# Mutating a nanobody against an archaeal RelE/ParE family toxin

The target is an archaeal RelE/ParE family toxin from a type II toxin-antitoxin system.

Target sequence: MTYDLYETDKAEKSRKRLEKGGTHIKKSIRKAYEKLSQNPEFGTTFLEGTLRGKRRLKFMGNRLRITFAICEQCRSLGHKELNNCHDCERIPNKAIKIFDVFFRGRGY

Starting nanobody, numbered sequentially: EVQLVESGGGLVQTGDSLRLSCAASGSTVGNRVSAWFRQAPGKQRELVARVTKDGSTEYADFAKVRFTISRDTAKQTVYLQMSSLRPEDTAVYYCAVRVEGLAYWGQGTQVTVSS

Predicted starting complex, target first:
Amino acid sequence: MTYDLYETDKAEKSRKRLEKGGTHIKKSIRKAYEKLSQNPEFGTTFLEGTLRGKRRLKFMGNRLRITFAICEQCRSLGHKELNNCHDCERIPNKAIKIFDVFFRGRGY
Amino acid sequence: EVQLVESGGGLVQTGDSLRLSCAASGSTVGNRVSAWFRQAPGKQRELVARVTKDGSTEYADFAKVRFTISRDTAKQTVYLQMSSLRPEDTAVYYCAVRVEGLAYWGQGTQVTVSS
């Protein structure tokens, strides 16, 4: 029913760095991850250009962003070549790949 | 840090039963969402069974009748009881837990079912 989340090394480092900014940031990221786990399509959009194949969630008053892919859709839409995840076969279909977490204007 | 160790795999015959165990170590205490996944050579890793924080269970269609997931939170152990095993159940079986939405995996235990 829900999606499990898998972070790239970059996303893990970015999340941990952001969480040092305080409890409110940590809680906001946790809430965003839970939202993606439960309903990753609602309120998110596909990106264009160099980020084609990824989706974006805006959160915490539109100050923070997550770039991610829904793995089953990534496979079915032919986005595997765009995202080029080295561990794709080890990630089940009902999963979210988190590519980055960042403040607006810093991750692009 | 989350550390998971699967055990109980092996070579068995069609129709046999097998119980897999997954021991959690470090600070992985409590009623975390826990699951078993499996991966056969050349195939996508797939869910076998999940147990949620409240004890509710979810099974893949192939597992609903033949497999039972359970959790002993006092021992920090998750089990998969498998019965009526068939050659198509041959795979590496992975224990997983969810910590704050993120999945963590064990190293896997091989189950091989001969015809």
């Amino acid at each position: 029913m829900t999606y499990d989340l898998y972070e790239t090394d970059k996303a893990e480092k970015s999340r941990k760095r952001l969480e040092k900014g305080g409890t409110h940031i940590k809680k906001s990221i946790r809430k965003a991850y839970e939202k993606l786990s439960q309903n990753p399509e609602f309120g998110t959009t596909f990106l264009e250009g160099t980020l084609r194949g990824k989706r974006r969630l805006k959160f915490m008053g539109n100050r923070l962003r997550i770039t991610f892919a829904i793995c089953e859709q990534c496979r079915s839409l032919g986005h595997k070549e765009l995202n080029n995840c080295h561990d794709c076969e080890r990630i089940p279909n009902k999963a979210i790949k988190i590519f980055d977490v960042f403040f607006r204007g810093r991750g692009y | 840090e989350v550390q998971l160790v699967e055990s109980g795999g092996g070579l068995v015959q069609t129709g046999d039963s097998l119980r897999l165990s997954c021991a959690a170590s470090g600070s992985t205490v409590g009623n975390r969402v826990s699951a078993w996944f499996r991966q056969a050579p050349g195939k996508q890793r797939e869910l076998v069974a999940r147990v949620t924080k409240d004890g509710s269970t979810e099974y893949a269609d192939f597992a609903k009748v033949r497999f039972t997931i359970s959790r002993d939170t006092a021992k920090q152990t998750v089990y998969l009881q498998m019965s009526s095993l068939r050659p198509e159940d041959t795979a590496v079986y992975y224990c997983a837990v969810r910590v704050e939405g993120l999945a963590y995996w064990g190293q896997g235990t091989q189950v091989t079912v001969s015809s």

Every structure and binding outcome here comes from computation, and none from measurement.

## Trial 1: G101Y

The starting nanobody was the first reference. Its Gly101, in CDR3, made a backbone-to-backbone hydrogen bond with target Leu5. The G101Y variant was predicted to be a stronger binder and became the reference.

Tyr101 kept that bond, packed against target Tyr33 and Glu34, and hydrogen-bonded to Glu34. The ring and hydroxyl probably engaged helical surface that glycine, lacking a side chain, could not reach.

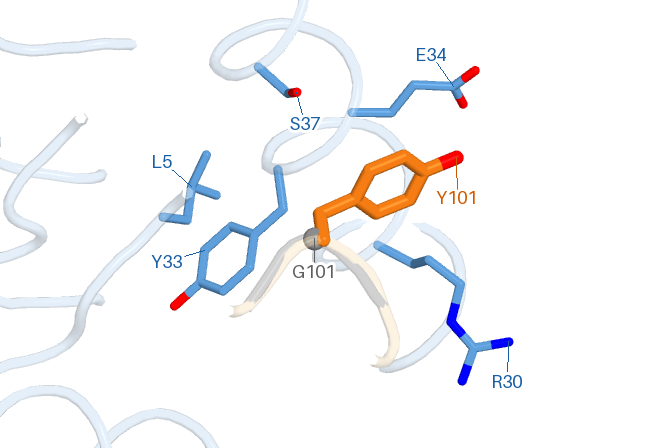
G101Y near target Leu5, Tyr33 and Glu34, with the old residue gray, the new orange and the target blue. In every panel, a dashed line is a polar contact in that particular model; the text goes by what most predictions agree on, which may be fewer bonds.

## Trial 2: E58L/Y101K/A103Q

Binder Glu58, in CDR2, touched target Met1, and Tyr101 lay against target Tyr33 and Glu34. Ala103, in CDR3, packed on target Asp4 and Tyr6 and paired its backbone with Leu5. E58L/Y101K/A103Q likely gave a far poorer binder than the reference.

No reliable complex emerged. Losing the tyrosine ring may have mattered, but the three effects could not be separated.

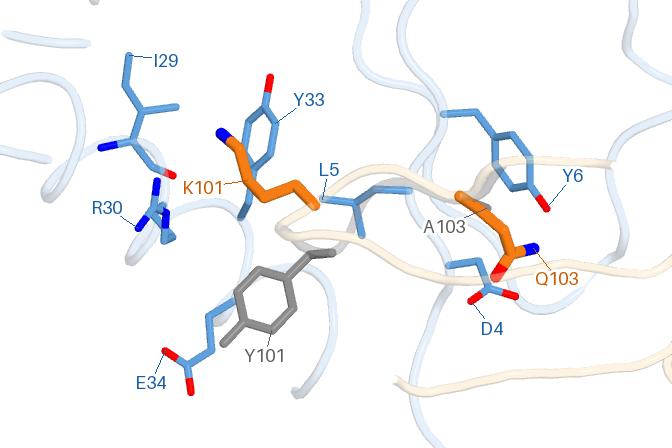
Y101K and A103Q overlaid on the earlier pose, near target Leu5, Tyr6 and Tyr33.

## Trial 3: R98K/Y101K/L102W/A103L

These mutations all lay in CDR3. Besides Tyr101 and Ala103, they replaced Arg98, which formed a salt bridge with target Asp4 and a hydrogen bond with Thr2, and Leu102, which packed on target Leu5, Glu7 and Tyr33. The sequence was predicted to bind far more loosely.

Its placement was uncertain. Two bulkier side chains may have crowded the target's strand, although any of the mutations could have contributed.

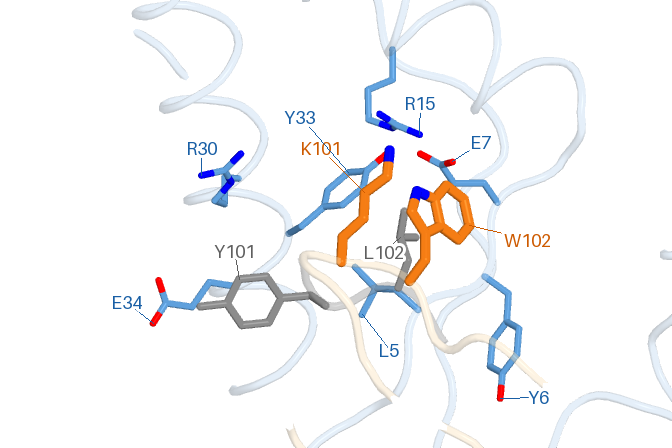
Y101K and L102W overlaid on the earlier pose, near target Leu5, Glu7 and Tyr33.

## Trial 4: R50K/E58P/Y101F

Binder Arg50, in CDR2, also formed a salt bridge with target Asp4, while Glu58 touched Met1 and Tyr101 hydrogen-bonded to Glu34. Computationally, this variant bound very unfavorably compared with the reference.

The complex could not be modelled with confidence. Lysine lacks arginine's broad guanidinium group, proline restricts the backbone, and phenylalanine lacks a hydroxyl, so each was a plausible cause.

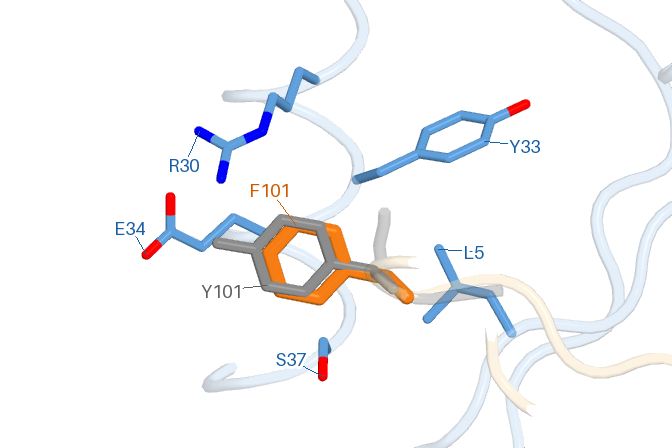
Y101F near target Leu5, Tyr33 and Glu34.

## Trial 5: R50N/R98Y/Y101L/L102F

Binder Arg50 and Arg98 both paired with target Asp4, and Tyr101 and Leu102 both packed on target Tyr33. Once these mutations were introduced, the nanobody became a much weaker binder in the prediction.

It had no dependable pose. Leaving Asp4 without either positive partner was a likely liability, though it was not tested alone.

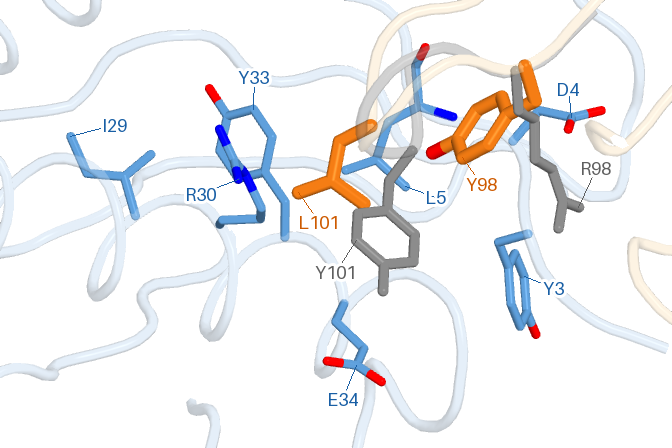
Y101L and R98Y overlaid on the earlier pose, near target Asp4, Leu5 and Tyr33.

## Trial 6: E58I/Y101L/L102R/A103Y

Binder Glu58 touched target Met1, while Tyr101, Leu102 and Ala103 ran alongside target Leu5. This combination was predicted to hinder binding severely.

No convincing arrangement was found, even with Arg50 and Arg98 intact. Replacing three consecutive contact residues may have disrupted the fit of CDR3.

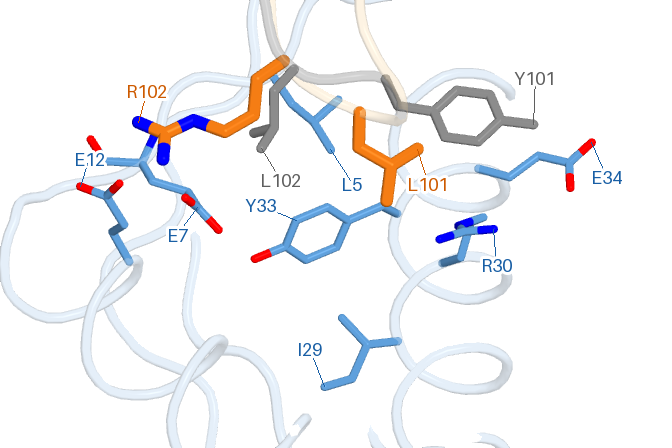
Y101L and L102R overlaid on the earlier pose, near target Leu5, Glu7 and Tyr33.

## Trial 7: E100Q/L102Y/A103H

In CDR3, Glu100 formed a salt bridge with target Arg30, Leu102 packed on target Leu5, Glu7 and Tyr33, and Ala103 contacted target Asp4, Leu5 and Tyr6. The variant was predicted to be a stronger binder and replaced the reference.

The pose shifted. Gln100 hydrogen-bonded to target Arg15, His103 packed on Tyr6, and Tyr102 had no persistent contact. Binder Tyr101 moved its backbone hydrogen bond from target Leu5 to Glu7 while packing on Leu5, and Arg98 lost its bond to Thr2. The gain may have come from this reseating of the loop, but no single mutation could be credited.

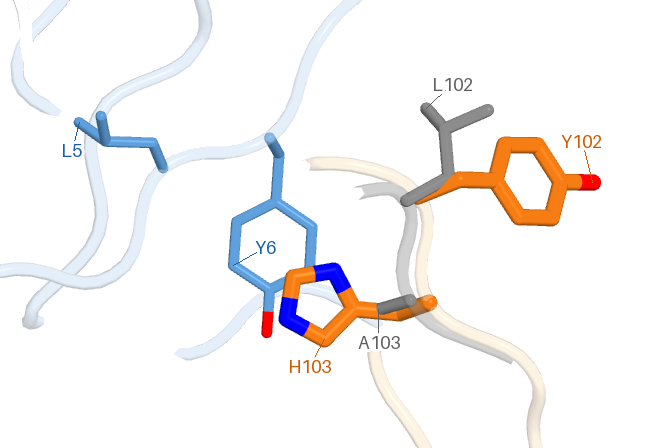
A103H and L102Y near target Leu5 and Tyr6, with the old binder overlaid on the new pose.

## Trial 8: R50Y/Y59D/H103L

Binder Arg50 paired with target Asp4, Tyr59 in CDR2 only grazed Met1, and His103 rested on Tyr6. R50Y/Y59D/H103L likely produced a far poorer binder than the reference.

The prediction did not settle on a complex. Removing a positive charge and adding a negative one may have made CDR2 a worse match for Asp4, and the histidine was lost as well.

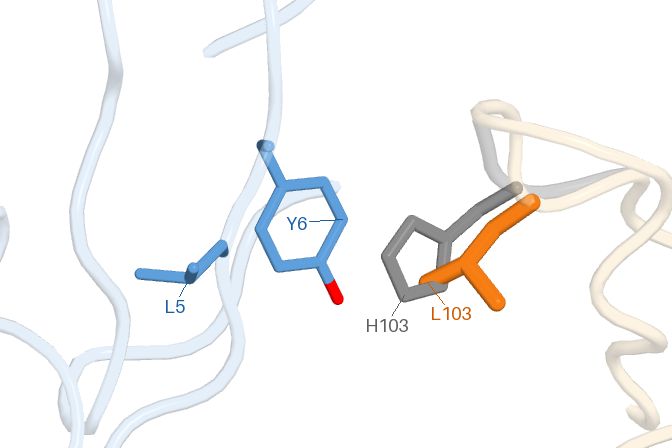
H103L overlaid on the earlier pose, near target Leu5 and Tyr6.

## Trial 9: R50Y/E58K/Y101N/H103R

Binder Arg50, Glu58 and His103 contacted target Asp4, Met1 and Tyr6, respectively. Tyr101 packed among target Leu5, Glu7, Arg15 and Tyr33. The sequence containing these mutations was expected to bind far more loosely.

Its orientation was unresolved. New positive charges elsewhere apparently could not offset the loss of Arg50 and two packing rings.

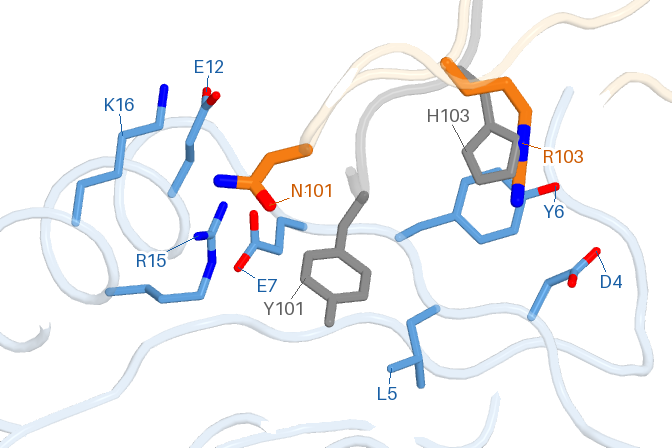
Y101N and H103R overlaid on the earlier pose, near target Leu5, Tyr6 and Glu7.

## Trial 10: S34M/T52V/Q100W/Y101V

Binder Ser34 in CDR1 and Thr52 in CDR2 had no stable target contacts. Gln100 hydrogen-bonded to target Arg15, and Tyr101 packed on Leu5, Glu7, Arg15 and Tyr33. Computationally, the variant bound much more favorably than the reference and took its place.

Trp100 spread over target Arg15, Arg30 and Tyr33, a setting suited to an indole, which can stack with both arginines and aromatic rings. Val101 still packed on Leu5, Glu7 and Tyr33, although the backbone bond to Glu7 was gone. Binder Tyr102 gained hydrogen bonds to target Glu12 and Arg15, and framework Arg45 gained a backbone bond with Glu89.

The smaller valine may have made room for tryptophan. Met34 and Val52 made no lasting target contact, and their contribution was unknown.

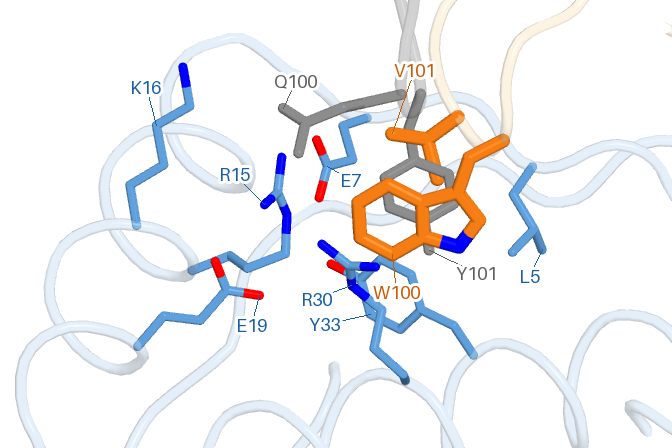
Y101V and Q100W near target Leu5, Arg15, Arg30 and Tyr33.

## Trial 11: V99E

Binder Val99, in CDR3, had no consistent contact with the target. With V99E introduced, the nanobody became a much weaker binder in the model.

Glu99 made no steady contact either, but Tyr102 lost its hydrogen bond to target Arg15 and His103 lost one to the backbone of target Leu5. Binder Tyr102 and Trp105 gained packing on target Tyr6. Valine may therefore have acted indirectly, supporting the loop's shape.

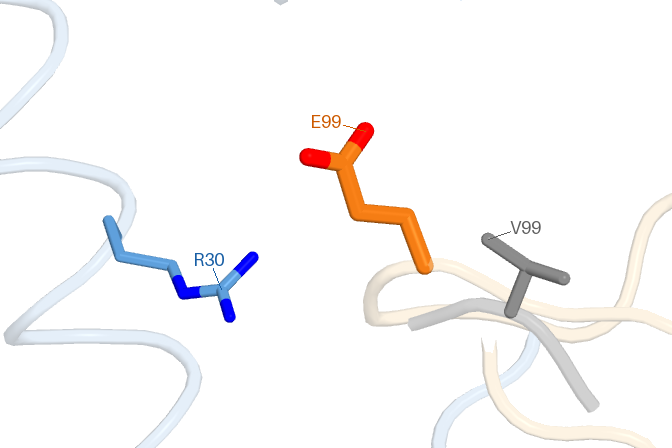
V99E near target Arg30.

## Trial 12: H103L

Binder His103 packed on target Tyr6 and hydrogen-bonded to the backbone of Leu5. H103L was predicted to hinder binding severely.

No trustworthy pose remained. Leucine is branched and nonpolar, so it probably could not reproduce the fit of a flat, polar ring against this strand.

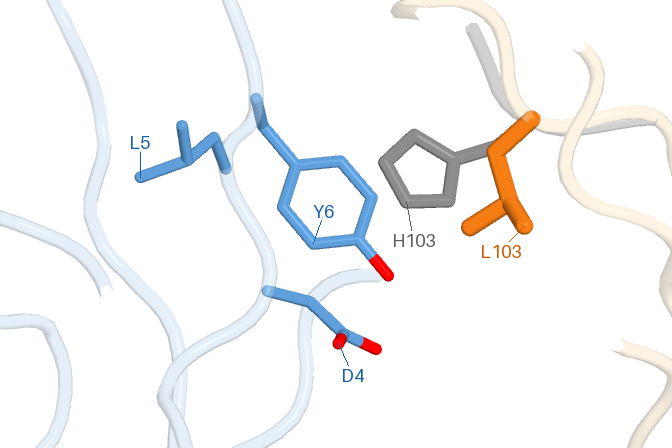
H103L overlaid on the earlier pose, near target Asp4, Leu5 and Tyr6.

## Trial 13: R98N

Binder Arg98 formed a salt bridge with target Asp4. The R98N variant was predicted to be a far weaker binder than the reference.

It could not be placed reliably. Asparagine is short and neutral, and presumably lacked both the reach and the charge to pair with Asp4.

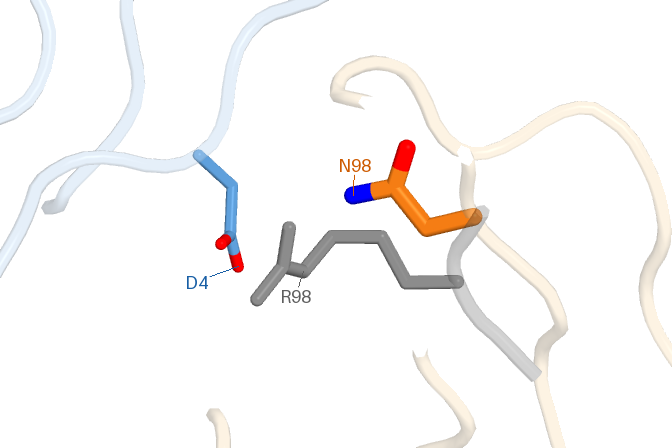
R98N near target Asp4.

## Trial 14: W100Y

Binder Trp100 packed on target Arg15, Arg30 and Tyr33. W100Y likely gave a much poorer binder.

Tyr100 retained Arg30 and Tyr33 but lost Arg15, and binder Tyr102 lost its hydrogen bond to target Glu12. The smaller ring apparently could not span the patch. This single mutation supported a substantial role for tryptophan in the reference.

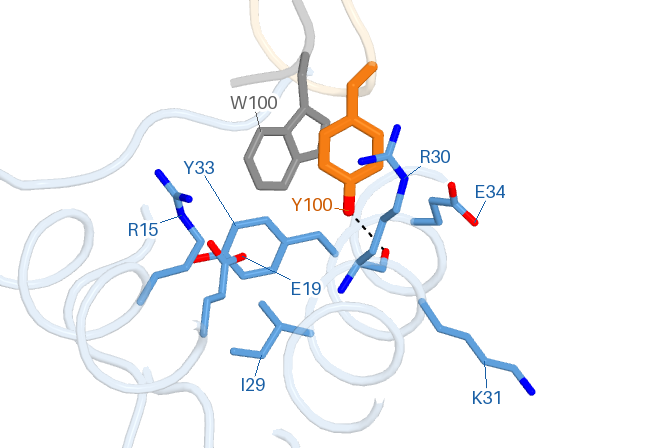
W100Y near target Arg15, Arg30 and Tyr33.

## Trial 15: R50H

Binder Arg50 supplied the other salt bridge to target Asp4. The sequence containing R50H was predicted to bind far more loosely.

The model offered no clear binding mode. Histidine, shorter and mostly uncharged at neutral pH, probably could not maintain the pairing, and Arg98 alone did not appear sufficient.

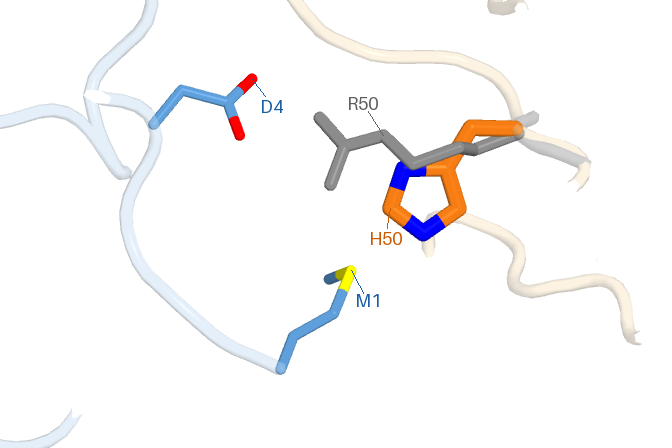
R50H overlaid on the earlier pose, near target Met1 and Asp4.

## Trial 16: E58Y/R98K/W100E/H103M

Binder Glu58 touched target Met1, Arg98 paired with Asp4, Trp100 covered Arg15, Arg30 and Tyr33, and His103 contacted Leu5 and Tyr6. Computationally, this variant bound very unfavorably compared with the reference.

Its position was again uncertain. Glutamate's charge complemented the target's arginines, but it offered little packing surface. With Arg98 and His103 also replaced, the loss could not be assigned to one mutation.

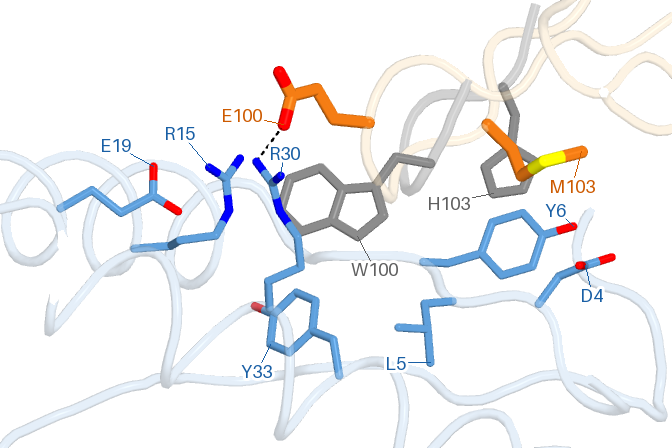
W100E and H103M near target Tyr6, Arg15, Arg30 and Tyr33.

## Trial 17: R98H

Binder Arg98 joined Arg50 in pairing with target Asp4. Once R98H was introduced, the nanobody became a much weaker binder in the prediction.

No well-defined complex formed in the model. As with asparagine, a shorter and largely neutral residue probably could not sustain the salt bridge.

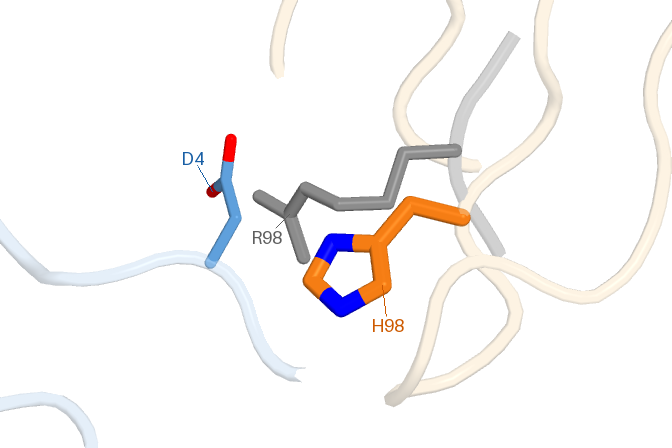
R98H near target Asp4.

## The final design and what the target favors

The best design came from trial 10 and carried S34M/T52V/E100W/G101V/L102Y/A103H relative to the start. It was predicted to bind far better than the starting nanobody, with a confidently modelled interface.

Final sequence: EVQLVESGGGLVQTGDSLRLSCAASGSTVGNRVMAWFRQAPGKQRELVARVVKDGSTEYADFAKVRFTISRDTAKQTVYLQMSSLRPEDTAVYYCAVRVWVYHYWGQGTQVTVSS

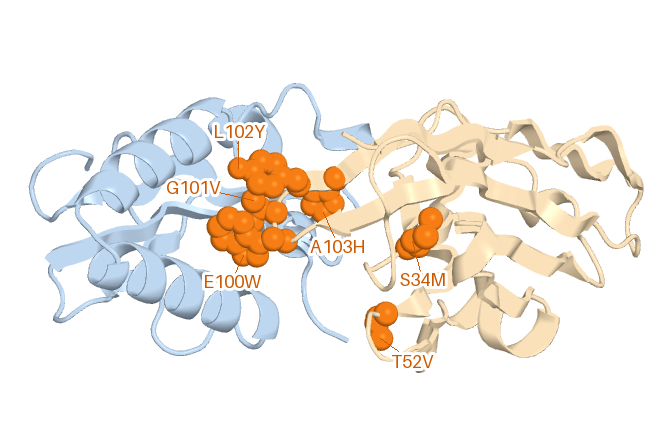
The final complex, with the target pale blue, the binder pale orange and side chains that differ from the start shown as orange spheres.

The predictions favored arginine at binder positions 50 and 98, both directed at target Asp4. Every variant that replaced either fared much worse, although lysine was tried only alongside other mutations.

In CDR3, they favored tryptophan at 100 to span target Arg15, Arg30 and Tyr33, and histidine at 103 against Tyr6 and the Leu5 backbone. Between them, a compact valine at 101 packed on Leu5, Glu7 and Tyr33, and tyrosine at 102 hydrogen-bonded to Glu12 and Arg15, though neither was tested alone.

The remaining contacts came from unchanged residues. Binder Phe37 packed on target Pro92, while Gln39, Gln44 and Arg45 hydrogen-bonded to the target backbone around Cys88 to Ile91. Binder Leu47 and Glu58 rested on target Met1.

The predictions argued against shortening or neutralizing either arginine, shrinking the ring at 100, putting leucine at 103, or replacing Val99 with glutamate, even though that position lay outside the contact surface.